The target is an ABM domain-containing protein from Methylobacteriaceae.

Target sequence: MKHLTVIECPIVFPGENEFGASSIDMLPRLGIAGGLESRHIRVLDERIIAVCIWRSSFCAKLFFDTAWHERAASLWGEAYQIRFEAIENASAA

Starting minibinder sequence: SEREELEESADIAFEIIDELELPMPKYSPRNQRRLRRIRRRVERALAAGDLEAMDRIDDEFFVLVVELVDLLRRARQ

Structure prediction before any mutation:
Amino acid sequence: MKHLTVIECPIVFPGENEFGASSIDMLPRLGIAGGLESRHIRVLDERIIAVCIWRSSFCAKLFFDTAWHERAASLWGEAYQIRFEAIENASAA
Amino acid sequence: SEREELEESADIAFEIIDELELPMPKYSPRNQRRLRRIRRRVERALAAGDLEAMDRIDDEFFVLVVELVDLLRRARQ
Repeated sequence: MKHLTVIECPIVFPGENEFGASSIDMLPRLGIAGGLESRHIRVLDERIIAVCIWRSSFCAKLFFDTAWHERAASLWGEAYQIRFEAIENASAA
Repeated sequence: SEREELEESADIAFEIIDELELPMPKYSPRNQRRLRRIRRRVERALAAGDLEAMDRIDDEFFVLVVELVDLLRRARQ
């Protein structure tokens, strides 16, 4: 069952924090994050909205683990949100 | 080019719409209609070569995507 995650976060450029991390660096990357099938990013109202489609919920949960959330909180504070939704593949029949 | 940007933006929207439409008839026929309307607007912007219209559609669409994902999560609990 495919899985969709929606990430909303502020825009942070490299060099705005002590480790040089950016908002883009936090997002799953195609060809690197296991099970990531597509990633679509839009900047809206000075925030990033990223929609990721995963092969399974397991793959998404492996990426967004406790360490990821600790880094996200360090970078964005409380100003980010992640939503997970399992997509039924009823049309596969 | 502007044509390539327009086509890429439209393809992104179509892919997300395709995924969200799968559950929508079961959980929200009203929101299924909203997705179909967005699809038609994207199709018209693409046919007209209107990148500015596509940008406006994208802004509305990504807000809708957040709303629909929240709806689906609540409906499946």

All structures and effects on binding were predicted by computer rather than measured.

## Trial 1: D58→S + R73→Q

The changes D58→S + R73→Q, in binder helix 3, gave a large predicted gain over the starting design and were kept. S58 stayed against target R42 but gave up the aspartate's salt bridge. R73 had placed a positive charge close to target R83, whereas neutral Q73 rested against that arginine and hydrogen-bonded to the backbone of target F84. Relief of charge repulsion may have helped, although neither change was tested alone.

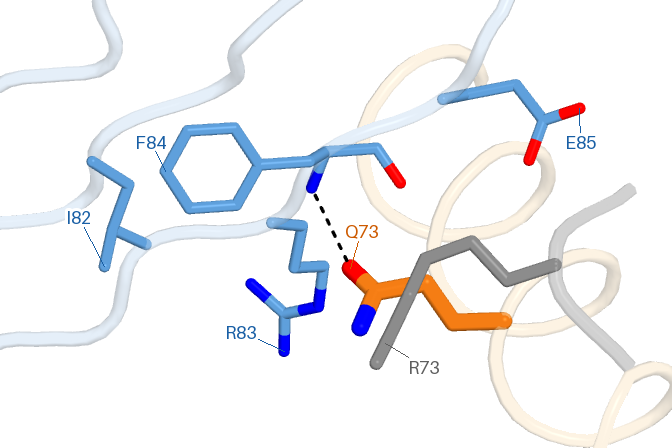
R73→Q beside target R83, F84 and E85, with the old side chain in gray, the new one in orange and target residues in blue. In every panel, a dashed line is a polar contact in that particular model; a bond that most other predictions lack is treated as absent in the text.

## Trial 2: I12→S

In binder helix 1, I12→S was predicted to be beneficial and was carried forward. Isoleucine had simply leaned against target H40. Serine maintained contact and added a hydrogen bond to the histidine, suggesting that a small polar group suited this spot better than a hydrocarbon.

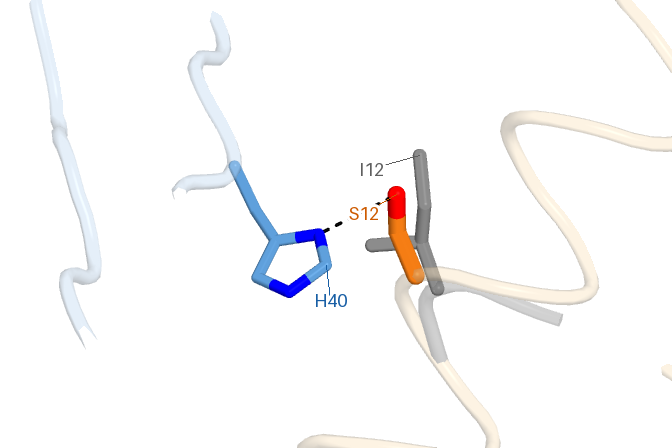
I12→S next to target H40.

## Trial 3: L72→R

L72→R, in binder helix 3, was predicted to be neutral relative to the best design so far and was not kept. Both side chains touched target E85, and arginine also formed a salt bridge with it. An exposed ion pair often barely repays the cost of displacing water and ordering a flexible side chain, as may have happened here.

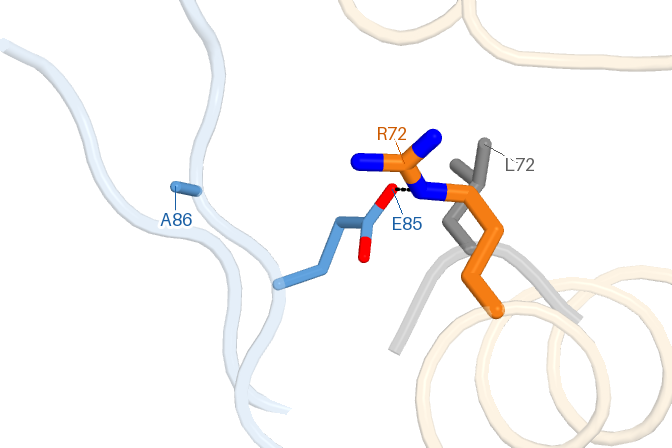
L72→R near target E85 and A86.

## Trial 4: D55→T + S58→W

With D55→T + S58→W in binder helix 3, predicted affinity fell sharply. D55 had held target R42 through a salt bridge and a backbone hydrogen bond, but T55 scarcely reached it. W58 lay against target H40 as well as R42, and binder E19 lost its salt bridge to target K2. The lost polar contacts, the bulky indole or both could have been responsible.

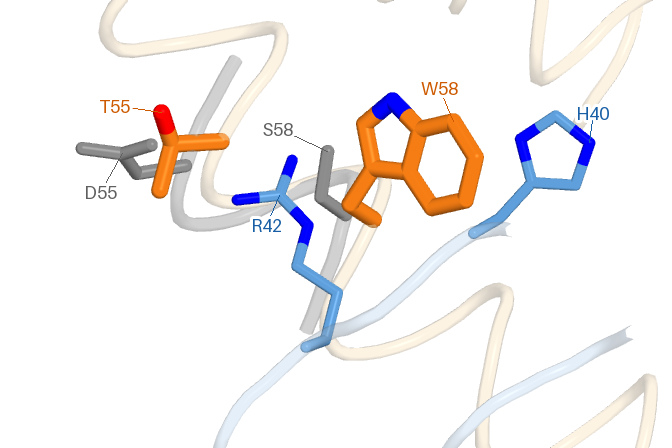
D55→T + S58→W alongside target H40 and R42.

## Trial 5: E15→F

E15→F, in binder helix 1, was disfavored by the calculation. Glutamate had hydrogen-bonded to target S38 while touching I53. Phenylalanine spread across target S38, H40 and I53 but could not supply that bond, and the broader contact apparently failed to compensate.

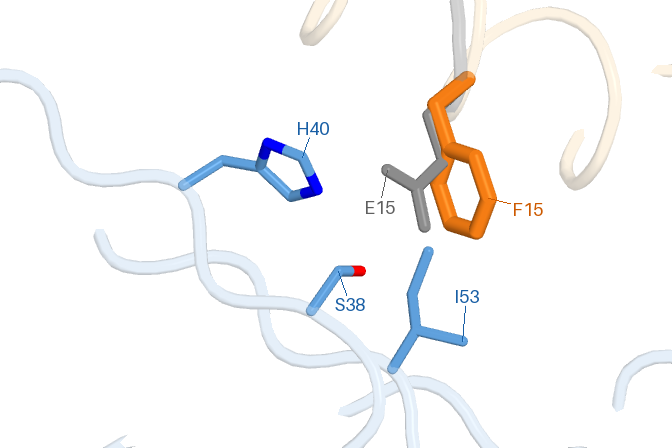
E15→F among target S38, H40 and I53.

## Trial 6: I16→N + L72→I

Combining I16→N + L72→I, in binder helices 1 and 3, produced a large predicted loss. I16 had sat against target H40 and V51, and L72 against target E85. The variant could not be placed reliably on the target, so its contacts were unknown. A polar amide facing target V51 was a plausible liability, but its effect was not separated from that of I72.

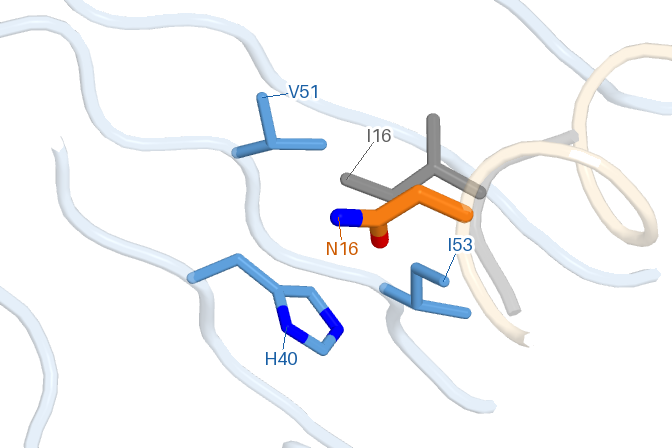
I16→N near target H40, V51 and I53, with the variant overlaid on the earlier design's pose.

## Trial 7: E19→V + V66→I

Predicted affinity rose with E19→V + V66→I, in binder helices 1 and 3, and this became the best design so far. Position 19 exchanged a salt bridge with target K2 for nonpolar contact with target I53 and I87. I66 met target E8 and I49, as the smaller valine had. Elsewhere, binder K26 and Y27 gained polar contacts with target E88, and binder R76 bonded to the backbone of target A86. A better hydrophobic fit may have contributed, though the credit belonged to the pair.

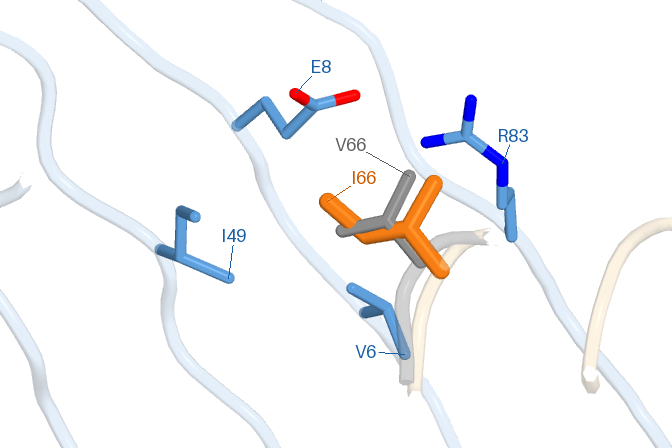
V66→I among target V6, E8, I49 and R83.

## Trial 8: K26→N

K26→N, in binder helix 1, left predicted affinity about the same, so lysine stayed. Asparagine gave up the salt bridge to target E88 and only grazed target A90, while binder Y27 lost its hydrogen bond to E88. These contacts with the target loop therefore seemed dispensable, or were offset by new ones such as binder L72 against target I87.

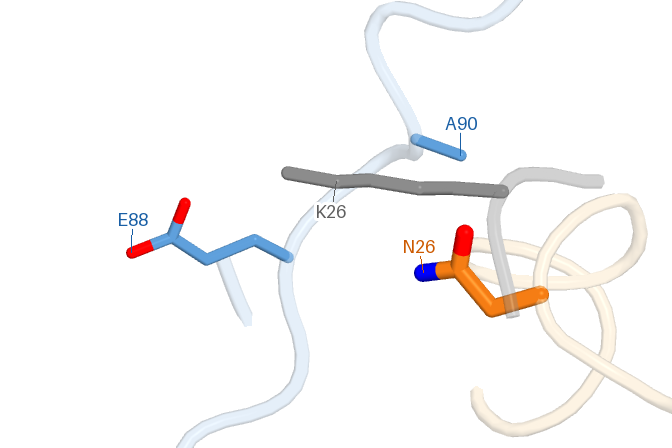
K26→N beside target E88 and A90.

## Trial 9: I16→N + F62→V

The calculation strongly disfavored I16→N + F62→V, in binder helices 1 and 3. Both original residues had covered target H40 and V51. In the shifted pose, N16 hydrogen-bonded to target S38 and touched I53, while V62 retained only target R42 and I49. Binder S12 also lost its bond to target H40. Together, the changes probably stripped too much nonpolar bulk from the center of the interface.

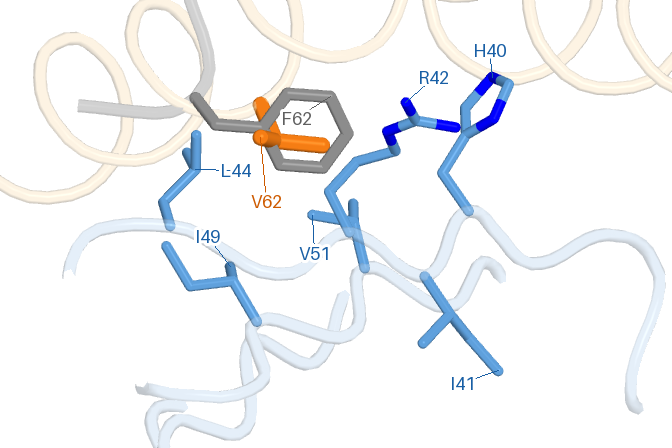
F62→V facing target H40, R42, I49 and V51.

## Trial 10: D55→Q

In binder helix 3, D55→Q was predicted to be neutral and was not adopted. Glutamine preserved the backbone hydrogen bond to target R42 and replaced the salt bridge with a hydrogen bond. A negative charge thus appeared unnecessary here while the arginine remained engaged.

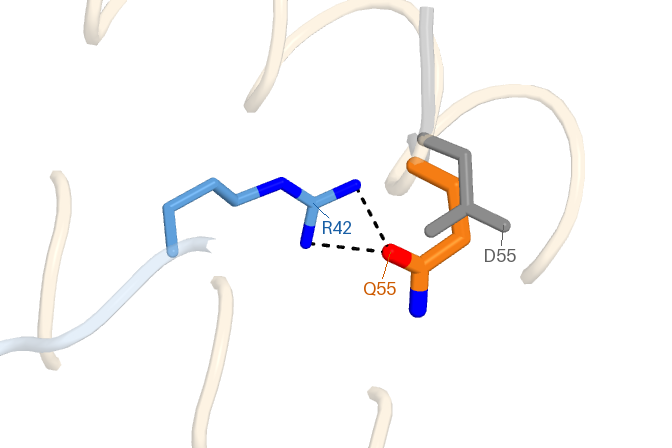
D55→Q next to target R42.

## Trial 11: D55→Q + L72→K

D55→Q + L72→K, both in binder helix 3, brought a large predicted loss. Q55 engaged target R42 as in trial 10, pointing to lysine or the combination as the cause. K72 added a salt bridge to target E85, while binder Y27 and R76 lost their hydrogen bonds to target E88 and A86, respectively. Because arginine had made the same bridge without penalty in an earlier design, the contacts did not readily explain so large a loss.

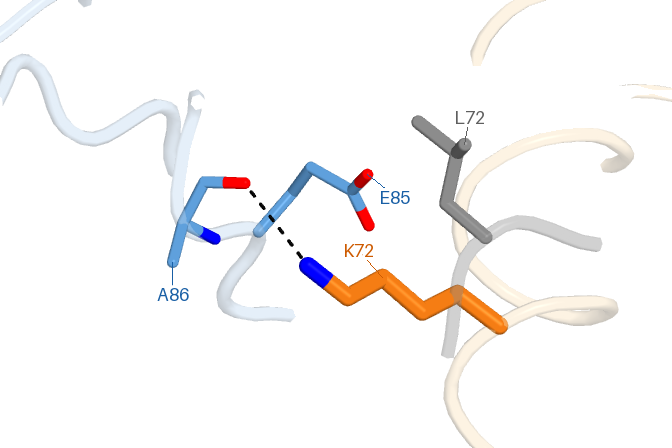
L72→K near target E85 and A86.

## Trial 12: P23→V + Y27→Q

The helix 1 changes P23→V + Y27→Q were predicted to be deleterious. Binder V23 settled against target I87, which proline had only brushed, but Q27 lost the tyrosine's bond to target E88 and found no lasting partner. The backbone hydrogen bond between binder L22 and target A90 also disappeared, as did the salt bridge from binder K26 to target E88. Replacing a rigid proline may have altered the local backbone, though this was not tested separately.

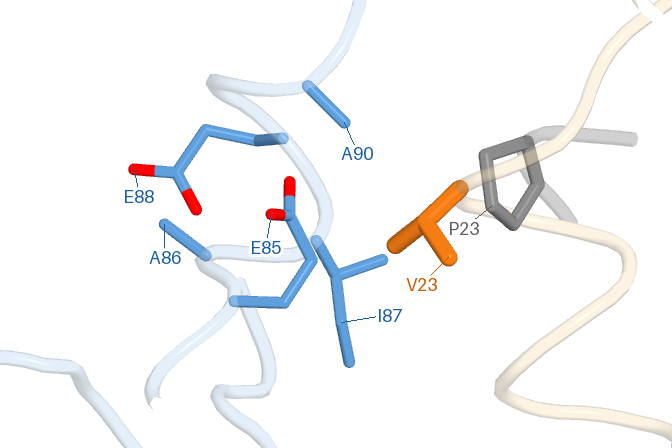
P23→V beside target I87, E88 and A90.

## Trial 13: D59→Y + F62→D

After D59→Y + F62→D in binder helix 3, predicted affinity fell steeply. Y59 still touched target L44 but lost the salt bridge to target R42. D62 formed its own bridge to that arginine, yet abandoned the ring's contacts with target H40, I49 and V51. A relocated ion pair was apparently no substitute for covering this largely nonpolar patch.

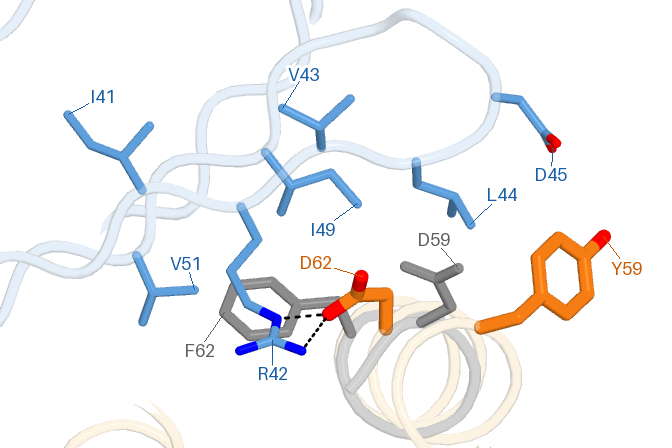
D59→Y + F62→D facing target R42, L44, I49 and V51.

## Trial 14: I16→L

I16→L, in binder helix 1, made little difference to predicted affinity, and isoleucine was retained. Leucine reached the same target residues, H40 and V51, suggesting that size and hydrophobicity mattered more here than the position of the branch.

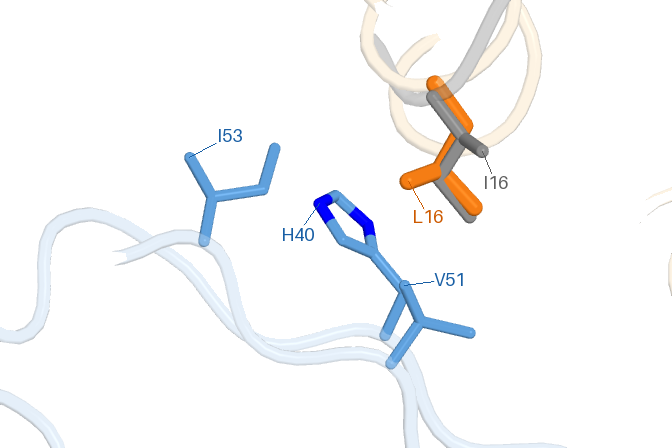
I16→L near target H40, V51 and I53.

## Trial 15: S12→V + S58→D

S12→V + S58→D, in binder helices 1 and 3, was heavily disfavored by the calculation. V12 touched target H40 without the serine's hydrogen bond. D58 bonded to that histidine instead and contacted target R42 without regaining its original salt bridge. Binder E15 also came near the like charge of target E37. The small serines seemed to fit this region better, though their separate contributions were unresolved.

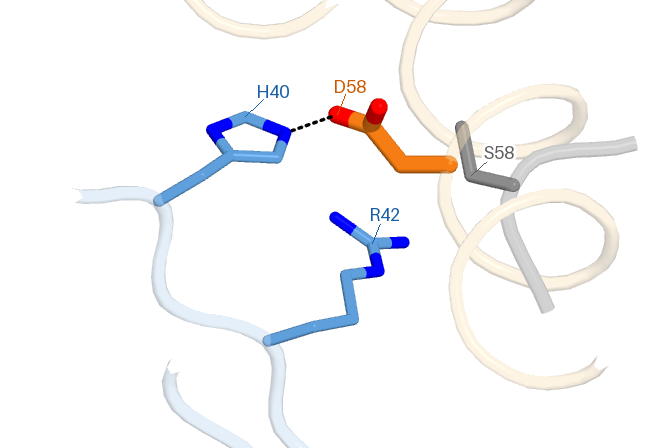
S58→D alongside target H40 and R42.

## Trial 16: F62→M

In binder helix 3, F62→M led to a predicted loss. Methionine reached target H40, R42, I49 and V51, as phenylalanine had, and added A50, while binder S12 and E15 no longer nestled against target H40. A flat, rigid ring probably filled this site better than a flexible chain did.

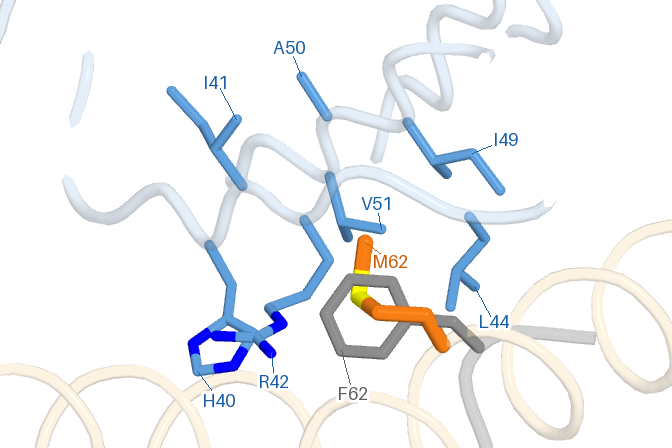
F62→M among target H40, R42, I49, A50 and V51.

## Trial 17: I16→L + V19→L

The pair I16→L + V19→L, in binder helix 1, was predicted to be neutral and was set aside. L16 again covered target H40 and V51, while L19 kept target I53 and traded I87 for K2. Both positions appeared to tolerate a similar aliphatic residue.

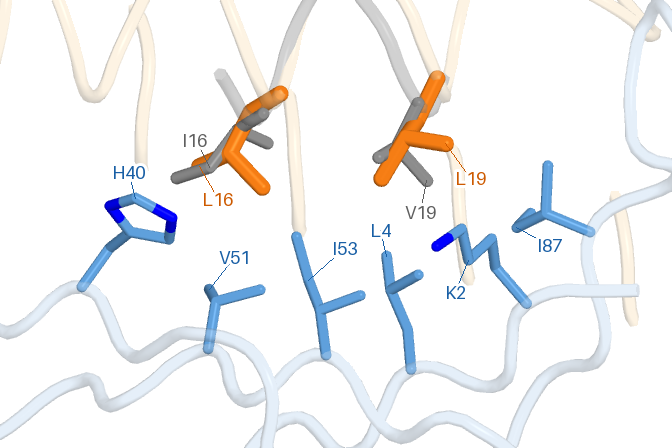
I16→L + V19→L facing target K2, H40, V51, I53 and I87.

## Trial 18: S12→I

The reversion S12→I, in binder helix 1, lowered predicted affinity. Isoleucine remained against target H40 but could not hydrogen-bond to it, and binder E15 lost contact with the same histidine. This mirrored trial 2 and strengthened the inference that the serine hydroxyl was useful.

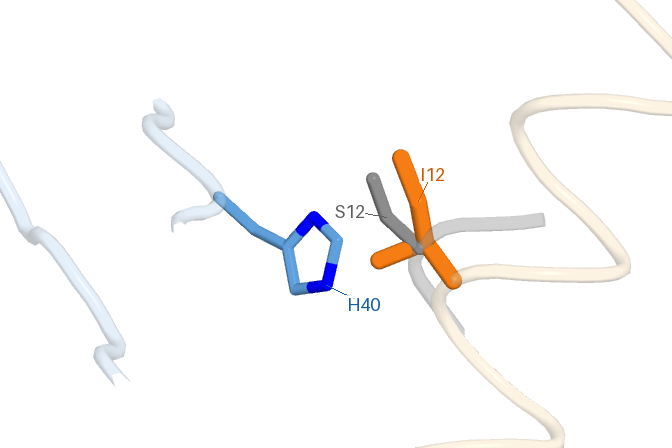
S12→I next to target H40.

## Trial 19: K26→L + D55→Y

K26→L + D55→Y, in binder helices 1 and 3, gave neither a clear predicted gain nor a loss and was not kept. L26 let go of target E88 and A90. Y55 lost the salt bridge to target R42 but lay against it and preserved the backbone hydrogen bond. As in trials 8 and 10, neither binder charge seemed essential.

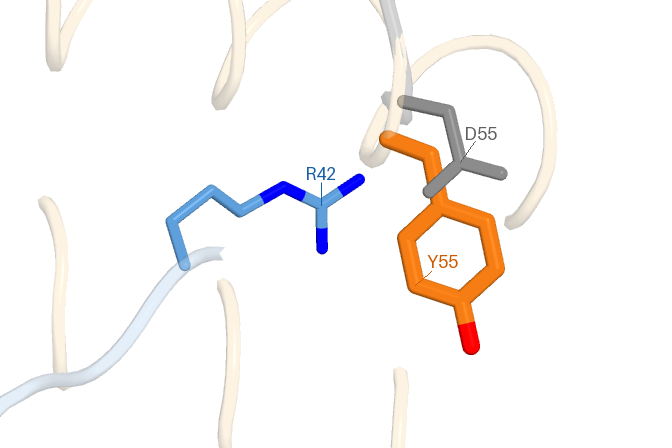
D55→Y beside target R42.

## What the predictions favored

The best design overall came from trial 7 and carried I12→S + E19→V + D58→S + V66→I + R73→Q. Its interface was confidently modelled, with a large predicted gain over the start.

Final sequence: SEREELEESADSAFEIIDVLELPMPKYSPRNQRRLRRIRRRVERALAAGDLEAMDRISDEFFVLVIELVDLLQRARQ

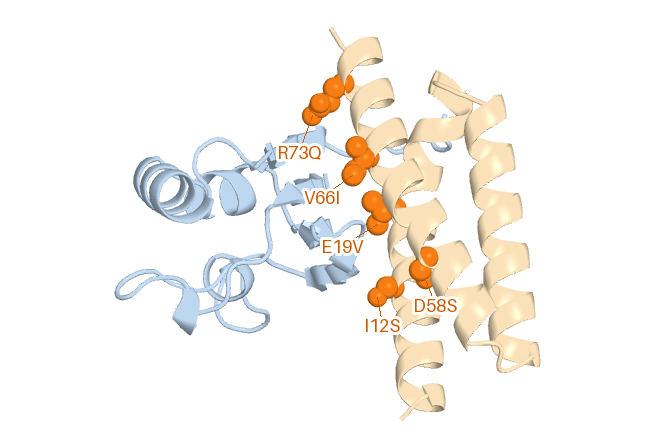
The final complex, with the target in pale blue, the binder in pale orange and side chains that differ from the start as orange spheres.

The predictions favored a nonpolar center laid across the target's strands: phenylalanine at binder position 62 and isoleucine or leucine at 16, together covering target H40, I49 and V51. Binder V19 and I66, favored as a pair, flanked this patch. Around it, the preferred binder residues were polar: S12 bonding to target H40, E15 bonding to target S38 and, jointly, small S58 by target R42 and uncharged Q73 by target R83. Binder position 55 accepted varied side chains that preserved the backbone bond to target R42, and the charge at 26 appeared optional.

The calculations argued against replacing the ring at binder position 62, or putting a hydrocarbon side chain in place of the hydrogen-bonding one at 12 or 15. Binder N16, T55 with W58, K72, and V23 with Q27 were also disfavored, though only tested in paired changes. New salt bridges at 62 or 72 brought no predicted benefit, and the favored designs combined close nonpolar fit with well-placed hydrogen bonds.